Researcher: The target is an acyl-CoA thioesterase from the Bacteroidota/Chlorobiota group, with this sequence: MLKHVSKVRVRYADTDQMKVVYHGRYFEYFEQARGDMLRGLGLPYAEIERQGVLIVVIEAFAKYKKSLTYDDLLEIETTVREAPVAKIRIEYRVFREGDPDPFVEGYTVHSFLNAATGRPTRAPAQLIQLIEEALNVPGQRRA

The starting design is an 81-residue minibinder: QDPIDILMWRALDILDEMASGKIDDEAEMRRLLQQLKDIEDMVKAIAKARGSAKDAISAEPAKDVREAGEEALEEWLRRNQ

In silico complex, binder last:
């Protein structure tokens, strides 16, 4: 499987009146983490877009197991288990640094659009190839 | 709600199913490929009816998905020899 870890510091602005991270913020953390993963593969969002493809979220899910608060250092693990064809599924586990148990788990499913027409299309060939290569290298998790 | 977009979402779902590794029946694989061919034809017909000066370009995404479906069938046949 392909894995990548991003680090995010919880900002005061991320918290709500309960003094914990507002539940909606985790989807923003997921977005940052998958962006970092693509950058680590050598194919950042901006390059996919330059090639004429947009990536859109069609499903998002989060399960909130434990709360995180201001100034916690998060480690966000992204996992891709198979190369995309028309959709890509990305899984997320959010840890507080130094704690082995995940605080939040989730996933997103993405489709691809042709940027010029807005029409659905399959995953870009370069993305498929880079993910396939990463899945076939034992012990390798990032570029 | 654009009917071309609806057809393209359906085509992409079919392609995902063909590549899933969960189909063990050649007849089902060929049936799915036929659905991709039918979708390509429907997209072409809708694009032509709209009077687009670029009818072939408007249908190119559906052709691309159908060609990918042919590749998926070929790969499936290699794995099931």
């Amino acid at each position: 499987m392909l894995k990548h870890v991003s680090k995010v510091r919880v900002r005061y602005a991320d918290t709500d009146q309960m003094k914990v991270v507002y539940h909606g913020r985790y989807f923003e953390y997921f977005e940052q983490a998958r962006g970092d993963m693509l950058r680590g593969l050598g194919l950042p969002y901006a390059e996919i877009e330059r090639q004429g493809v947009l990536i859109v979220v069609i499903e998002a899910f989060a399960k909130y197991k434990k709360s995180l608060t201001y100034d916690d250092l998060l480690e966000i693990e992204t996992t891709v288990r198979e190369a995309p064809v028309a959709k890509i599924r990305i899984e997320y586990r959010v840890f507080r640094e130094g704690d082995p148990d995940p605080f939040v788990e989730g996933y997103t499913v993405h489709s691809f659009l042709n940027a010029a027409t807005g029409r659905p299309t399959r995953a870009p060939a370069q993305l498929i190839q880079l993910i396939e290569e990463a899945l076939n290298v034992p012990g390798q998790r990032r570029a | 709600q654009d009917p071309i977009d609806i057809l393209m979402w359906r085509a992409l779902d079919i392609l995902d199913e063909m590549a899933s590794g969960k189909i063990d029946d050649e007849a089902e694989m060929r049936r799915l490929l036929q659905q991709l061919k039918d979708i390509e034809d429907m997209v072409k017909a809708i694009a032509k009816a709209r009077g687009s000066a670029k009818d072939a370009i408007s249908a190119e995404p559906a052709k691309d998905v159908r060609e990918a479906g042919e590749e998926a069938l070929e790969e499936w046949l290699r794995r099931n020899q």

How does it sit on the target?

Modeller: Every structure and outcome here is computed, and none has been checked by experiment. The binder's first helix does most of the work. Its W9 lies against the target's S111, L113 and P120, while M8, L12, L15 and A19 cover neighbouring surface, including V85, A86 and P120. Acidic binder residues meet the target's positive charges: D2 and D5 pair with R119, D13 with K87, and D64, from the third helix, with R122.

Researcher: Each round edits the binder and is compared with the parent, the best design so far. We begin with I4->L and L12->Y. I4 rests on the target's R119, and L12 sits among A86, P120, T121 and R122. Does the pair weaken or strengthen predicted binding?

Modeller: It weakens it, and no reliable bound arrangement emerges. Tyrosine may be too bulky for the leucine's place, but the change at position 4 could also be responsible.

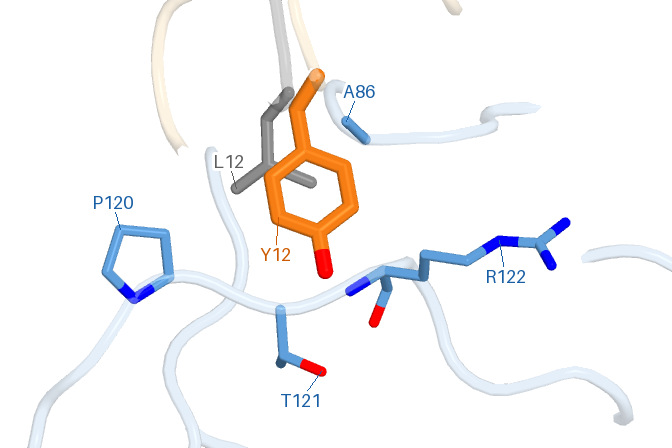
L12->Y beside the target's A86, P120, T121 and R122, with the old side chain gray, the new one orange and target residues blue. Here and below, any dashes link polar atoms that lie close in one sampled model; the text counts only contacts that most of the models share.

Researcher: Should W9->G be avoided? The tryptophan covers the target's S111, L113 and P120.

Modeller: Yes, predicted binding drops, and the binder's placement becomes uncertain. Glycine gives up the whole ring system and tends to loosen a helix, so both packing and shape probably suffer.

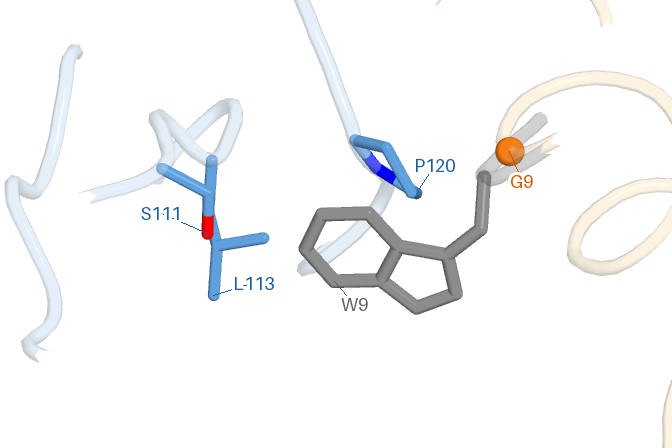
W9->G with the target's S111, L113 and P120.

Researcher: D13 forms a salt bridge with the target's K87. Suppose I say D13->Q would impair recognition. True?

Modeller: True, as predicted, and the complex is no longer well defined. Glutamine can hydrogen-bond but is uncharged, which suggests that polarity alone is not enough opposite this lysine.

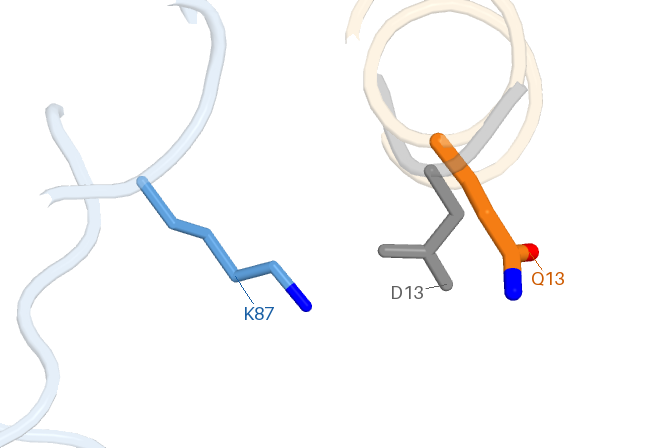
D13->Q with the target's K87.

Researcher: D64 pairs with the target's R122. Does D64->Q weaken or strengthen binding?

Modeller: It is predicted to weaken it, leaving no dependable contacts to describe. The likely cost is the salt bridge, which helps tie the third helix to the target.

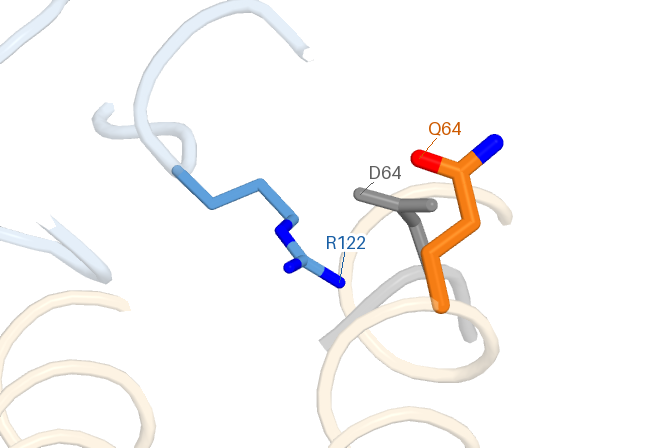
D64->Q with the target's R122.

Researcher: Next come W9->F, at the target's S111, L113 and P120, and D64->E, opposite R122. Should that combination be avoided?

Modeller: Yes, modelled binding falls, with no convincing fit. Both substitutions keep the chemical class, but phenylalanine covers less surface and glutamate carries its charge farther out. Either mismatch could matter.

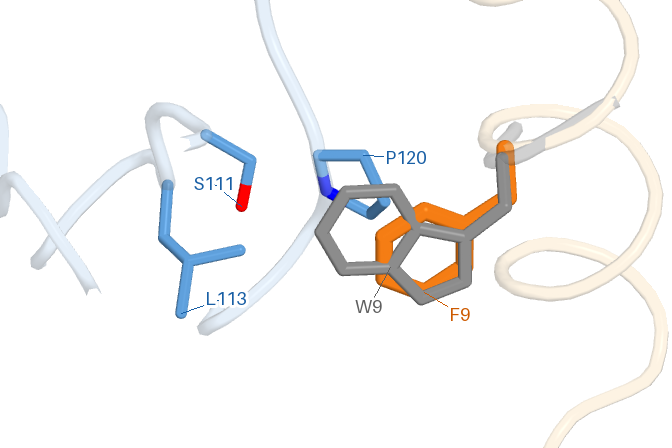
W9->F with the target's S111, L113 and P120.

Researcher: D2, in the loop before the first helix, bridges to the target's R119. Is it true that D2->Y would impair recognition?

Modeller: It is, according to the prediction, and where the binder sits becomes unclear. Tyrosine can stack against arginine, but here that apparently cannot replace a negative charge.

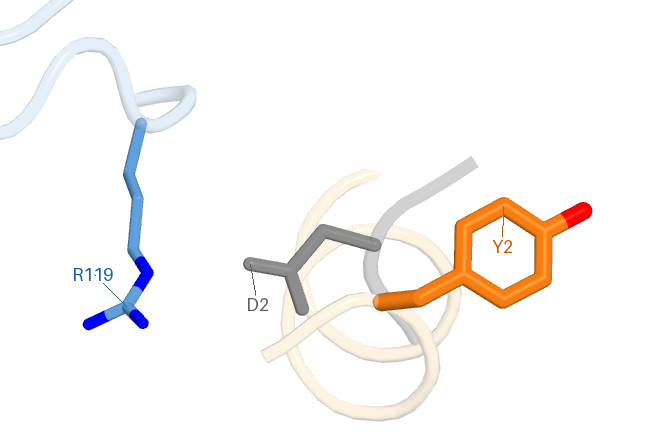
D2->Y with the target's R119.

Researcher: L15 leans on the target's V85 and R122. Is binding weaker or stronger with L15->K?

Modeller: Weaker, in the model, and no trustworthy docking remains. Lysine brings a charge to a nonpolar contact, and a positive one close to R122. Losing the leucine's packing is a plausible cause.

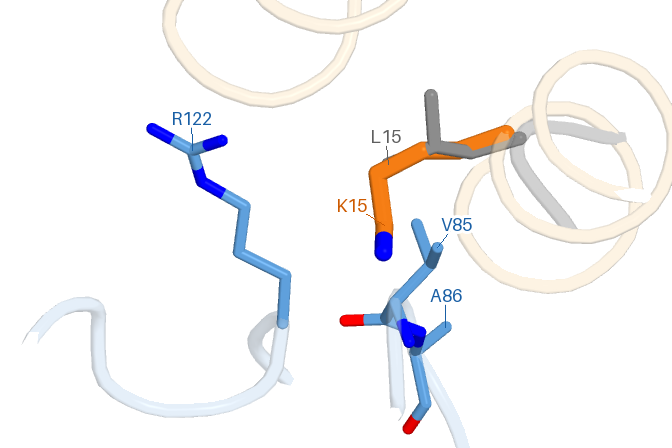
L15->K laid onto the earlier design's pose, with the target's V85, A86 and R122.

Researcher: Should we avoid W9->V, which puts valine where tryptophan meets the target's S111, L113 and P120?

Modeller: Yes, expected binding declines, and the binder finds no clear seat. Valine is hydrophobic, but probably too short to span this patch, and its branching suits a helix poorly.

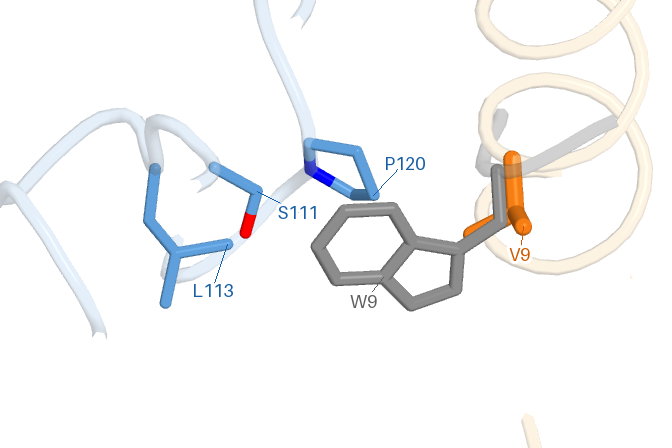
W9->V with the target's S111, L113 and P120.

Researcher: L15->D replaces the leucine against the target's V85 and R122. I propose that it impairs recognition. True?

Modeller: True, predicted recognition suffers and the interface is unresolved. Aspartate might have paired with R122, yet both charges now fare worse than leucine. I infer that this position needs nonpolar bulk against V85 and the arginine's hydrocarbon stem.

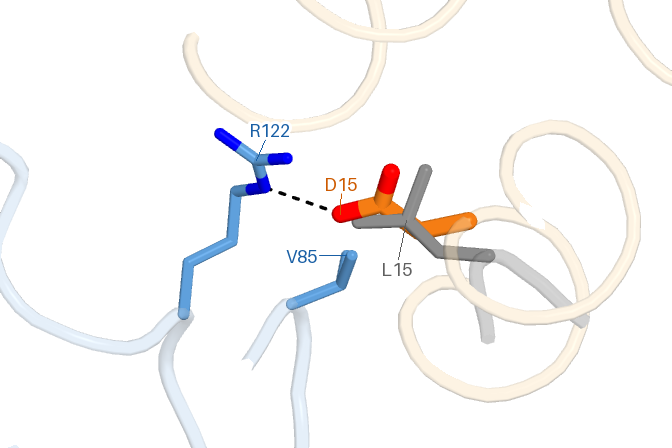
L15->D with the target's V85 and R122.

Researcher: Now A19->S with D64->R. A19 touches the target's V85, and D64 has its salt bridge to R122. Do they weaken or strengthen binding?

Modeller: They weaken predicted binding, and the placement is doubtful. Arginine at 64 turns an attraction to R122 into a likely repulsion. That could be enough, so we learn little about serine at 19.

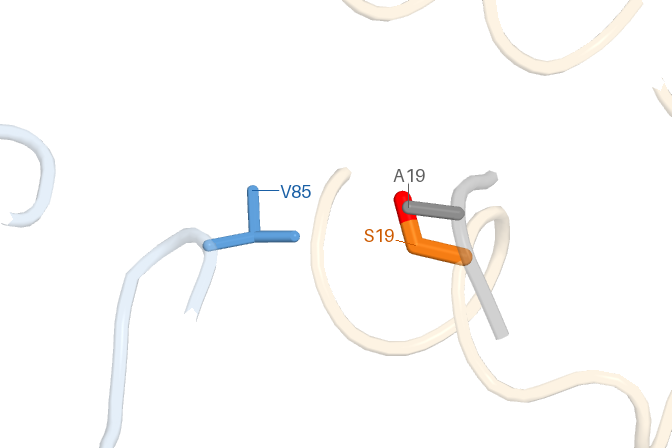
A19->S with the target's V85.

Researcher: Should D13->V be avoided? The aspartate is the partner of the target's K87.

Modeller: Yes, computed binding drops, with no settled complex. Polar glutamine and nonpolar valine both do worse here, which points to the missing negative charge as the shared problem.

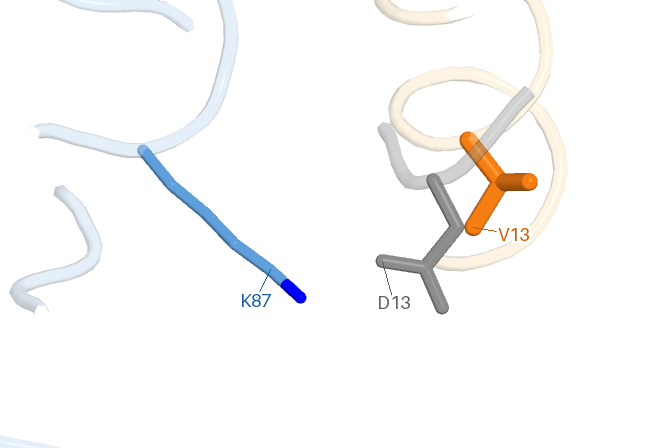
D13->V with the target's K87.

Researcher: Take W9->Q, replacing the ring on the target's S111, L113 and P120. Would it be true to say recognition is impaired?

Modeller: Yes, that is the prediction, and the binding geometry is uncertain. Glutamine suits a helix well, so helix stability is unlikely to be the whole story at this position. All the replacements so far lack tryptophan's broad, flat surface.

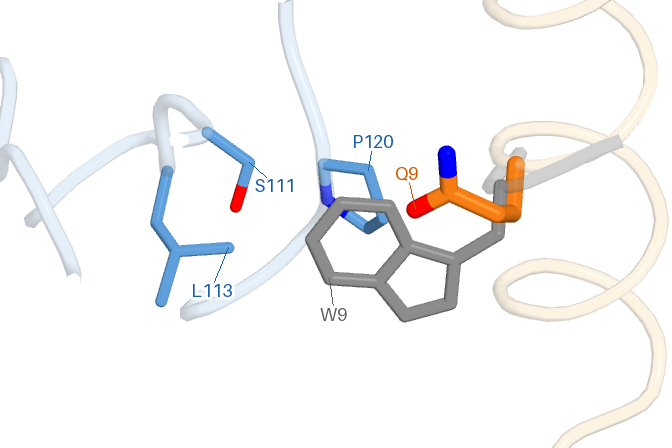
W9->Q with the target's S111, L113 and P120.

Researcher: This round has D16->E and L73->F. D16 lies against the target's A86 and hydrogen-bonds to its backbone, while L73 has no lasting target contact. Is binding weakened or strengthened?

Modeller: Neither; predicted binding is about steady, so the parent stays. E16 keeps the A86 contacts, touches V85 and bonds to the backbone of K87 too. F73 makes no regular contact. The loop seems to accommodate a longer acid, though the added contacts bring the pair no net gain.

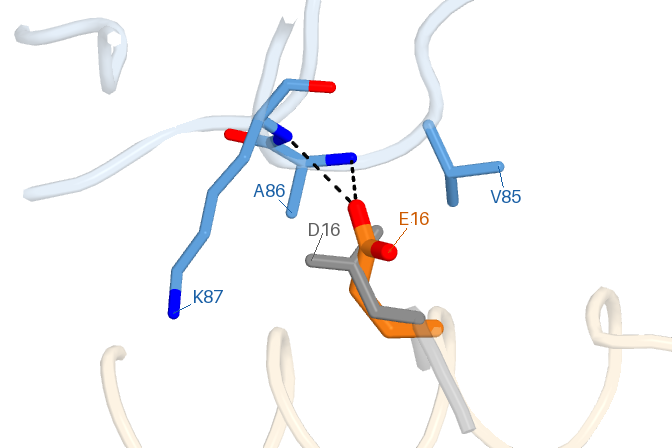
D16->E with the target's V85, A86 and K87.

Researcher: Should R50->E with D64->Q be avoided? R50, on the second helix, sits near the target's similarly charged R119, and D64 pairs with R122.

Modeller: Yes, predicted binding falls, without a credible bound structure. Reversing the charge at 50 could ease a repulsion, but D64->Q is already harmful alone, and R50->E does not rescue it. Its own effect remains unknown.

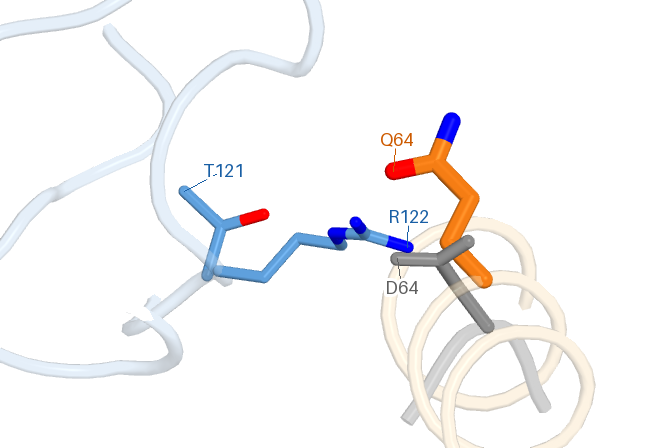
D64->Q with the target's T121 and R122.

Researcher: Consider L12->F and E71->F. L12 nestles among the target's A86, P120, T121 and R122, and E71 has no consistent contact. The claim is that they impair recognition. True?

Modeller: True in the prediction, which cannot place the binder with assurance. Both designs with an aromatic at 12 do worse, consistent with a leucine-sized space. Each carries a second substitution, though, so that is tentative.

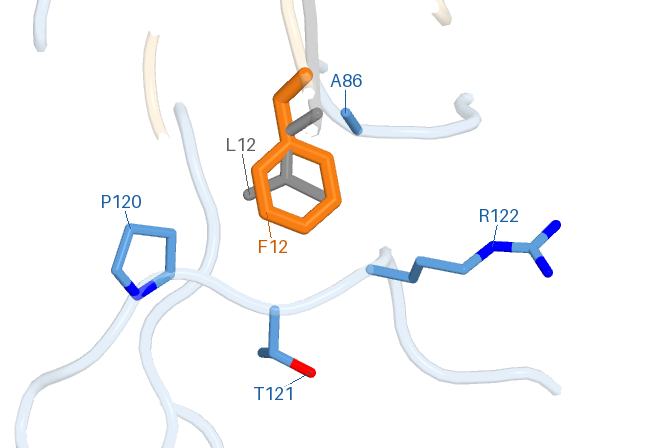
L12->F with the target's A86, P120, T121 and R122.

Researcher: Then M42->R on the second helix and K54->A on the third. Neither original residue keeps contact with the target. Do they weaken or strengthen binding?

Modeller: They strengthen predicted binding, and this design becomes the parent. Neither new residue holds a target contact either, so the contacts do not explain the gain. An effect on the helical bundle is possible, and neither substitution can be credited alone.

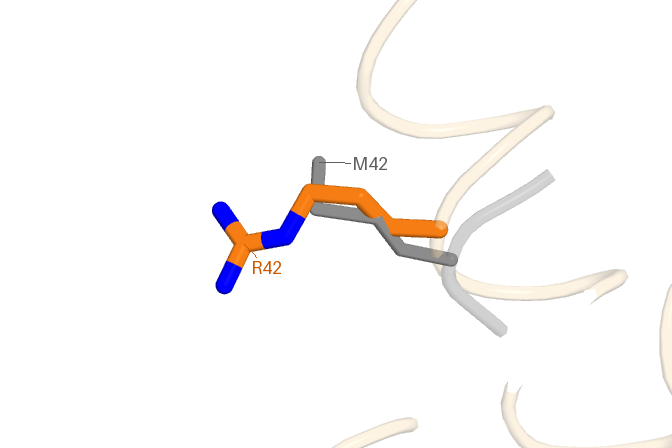
M42->R, with no target residue close enough to be drawn.

Researcher: On that parent, should W9->L with D64->E be avoided? W9 covers the target's S111, L113 and P120, and D64 bridges to R122.

Modeller: Yes, predicted binding drops sharply, and the docking becomes unreliable. Leucine probably cannot cover what tryptophan does. Glutamate at 64 may contribute, but it only appears alongside the loss of W9, so it cannot be judged separately.

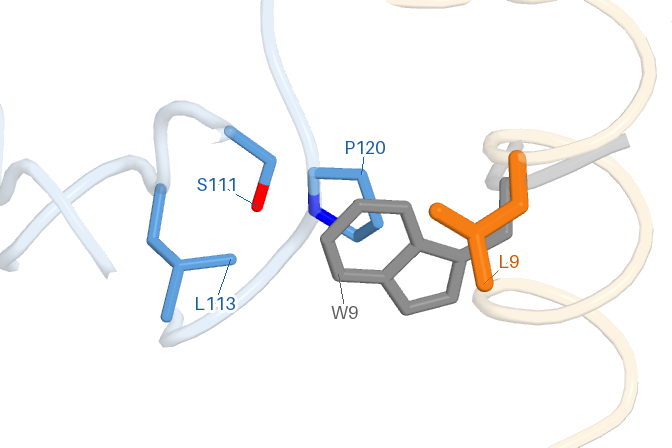
W9->L with the target's S111, L113 and P120.

Researcher: P61, in the third helix, has no persistent target contact. Suppose P61->D would impair recognition. True?

Modeller: Not true; predicted recognition improves greatly, and the substitution is kept. D61 hydrogen-bonds to the target's N114. Nearby, the binder's D55 gains a salt bridge with R119, S58 a hydrogen bond to R119, and I57 a contact with T117. The binder's D16 loses the packing and backbone bond it has with K87 in the parent. Proline lacks a backbone NH and distorts helices, so replacing it may let this stretch settle against the target while also supplying a polar partner for N114.

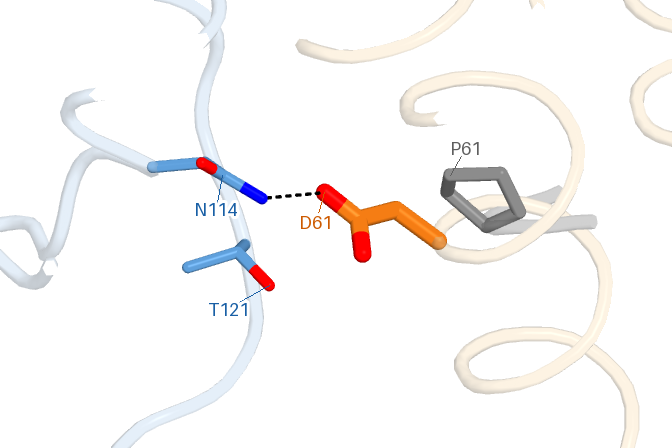
P61->D with the target's N114 and T121.

Researcher: Which design is best overall?

Modeller: The one carrying M42->R, K54->A and P61->D. Its predicted binding is far better than the starting design's, and its interface is modelled with confidence. Its sequence is: QDPIDILMWRALDILDEMASGKIDDEAEMRRLLQQLKDIEDRVKAIAKARGSAADAISAEDAKDVREAGEEALEEWLRRNQ

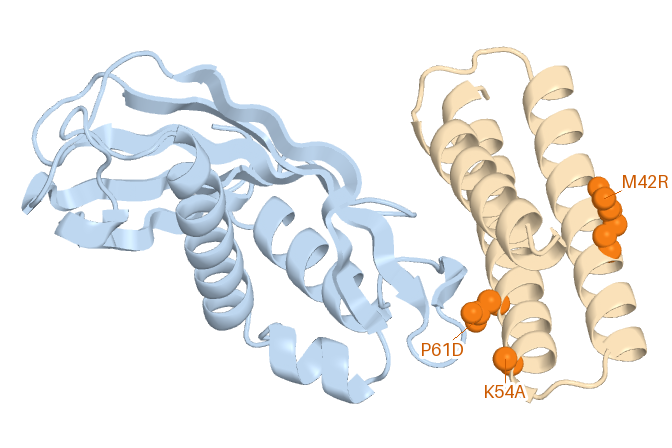
The whole final complex, with the target pale blue, the binder pale orange and the side chains that differ from the start as orange spheres.

Researcher: So what does this target want from a binder?

Modeller: The predictions favor a nonpolar stripe on the first helix, bordered by acids. The binder's W9 gives broad coverage of the target's S111, L113 and P120, and every design with something smaller there does worse. Leucine is favored at 15, against V85 and R122, where either charge is best avoided. Leucine also looks the safer choice over aromatics at 12, on less direct evidence.

Around that stripe, the predictions favor keeping the binder's D2, D13 and D64 opposite the target's R119, K87 and R122, since an uncharged replacement at any of them lowers modelled binding. Position 16 appears to accept either acid against the backbone of the A86 loop. On the third helix, aspartate is favored over proline at 61, reaching the target's N114 as the binder's D55, I57 and S58 engage R119 and T117. Away from the interface, the predictions favor keeping the binder's R42 and A54 together.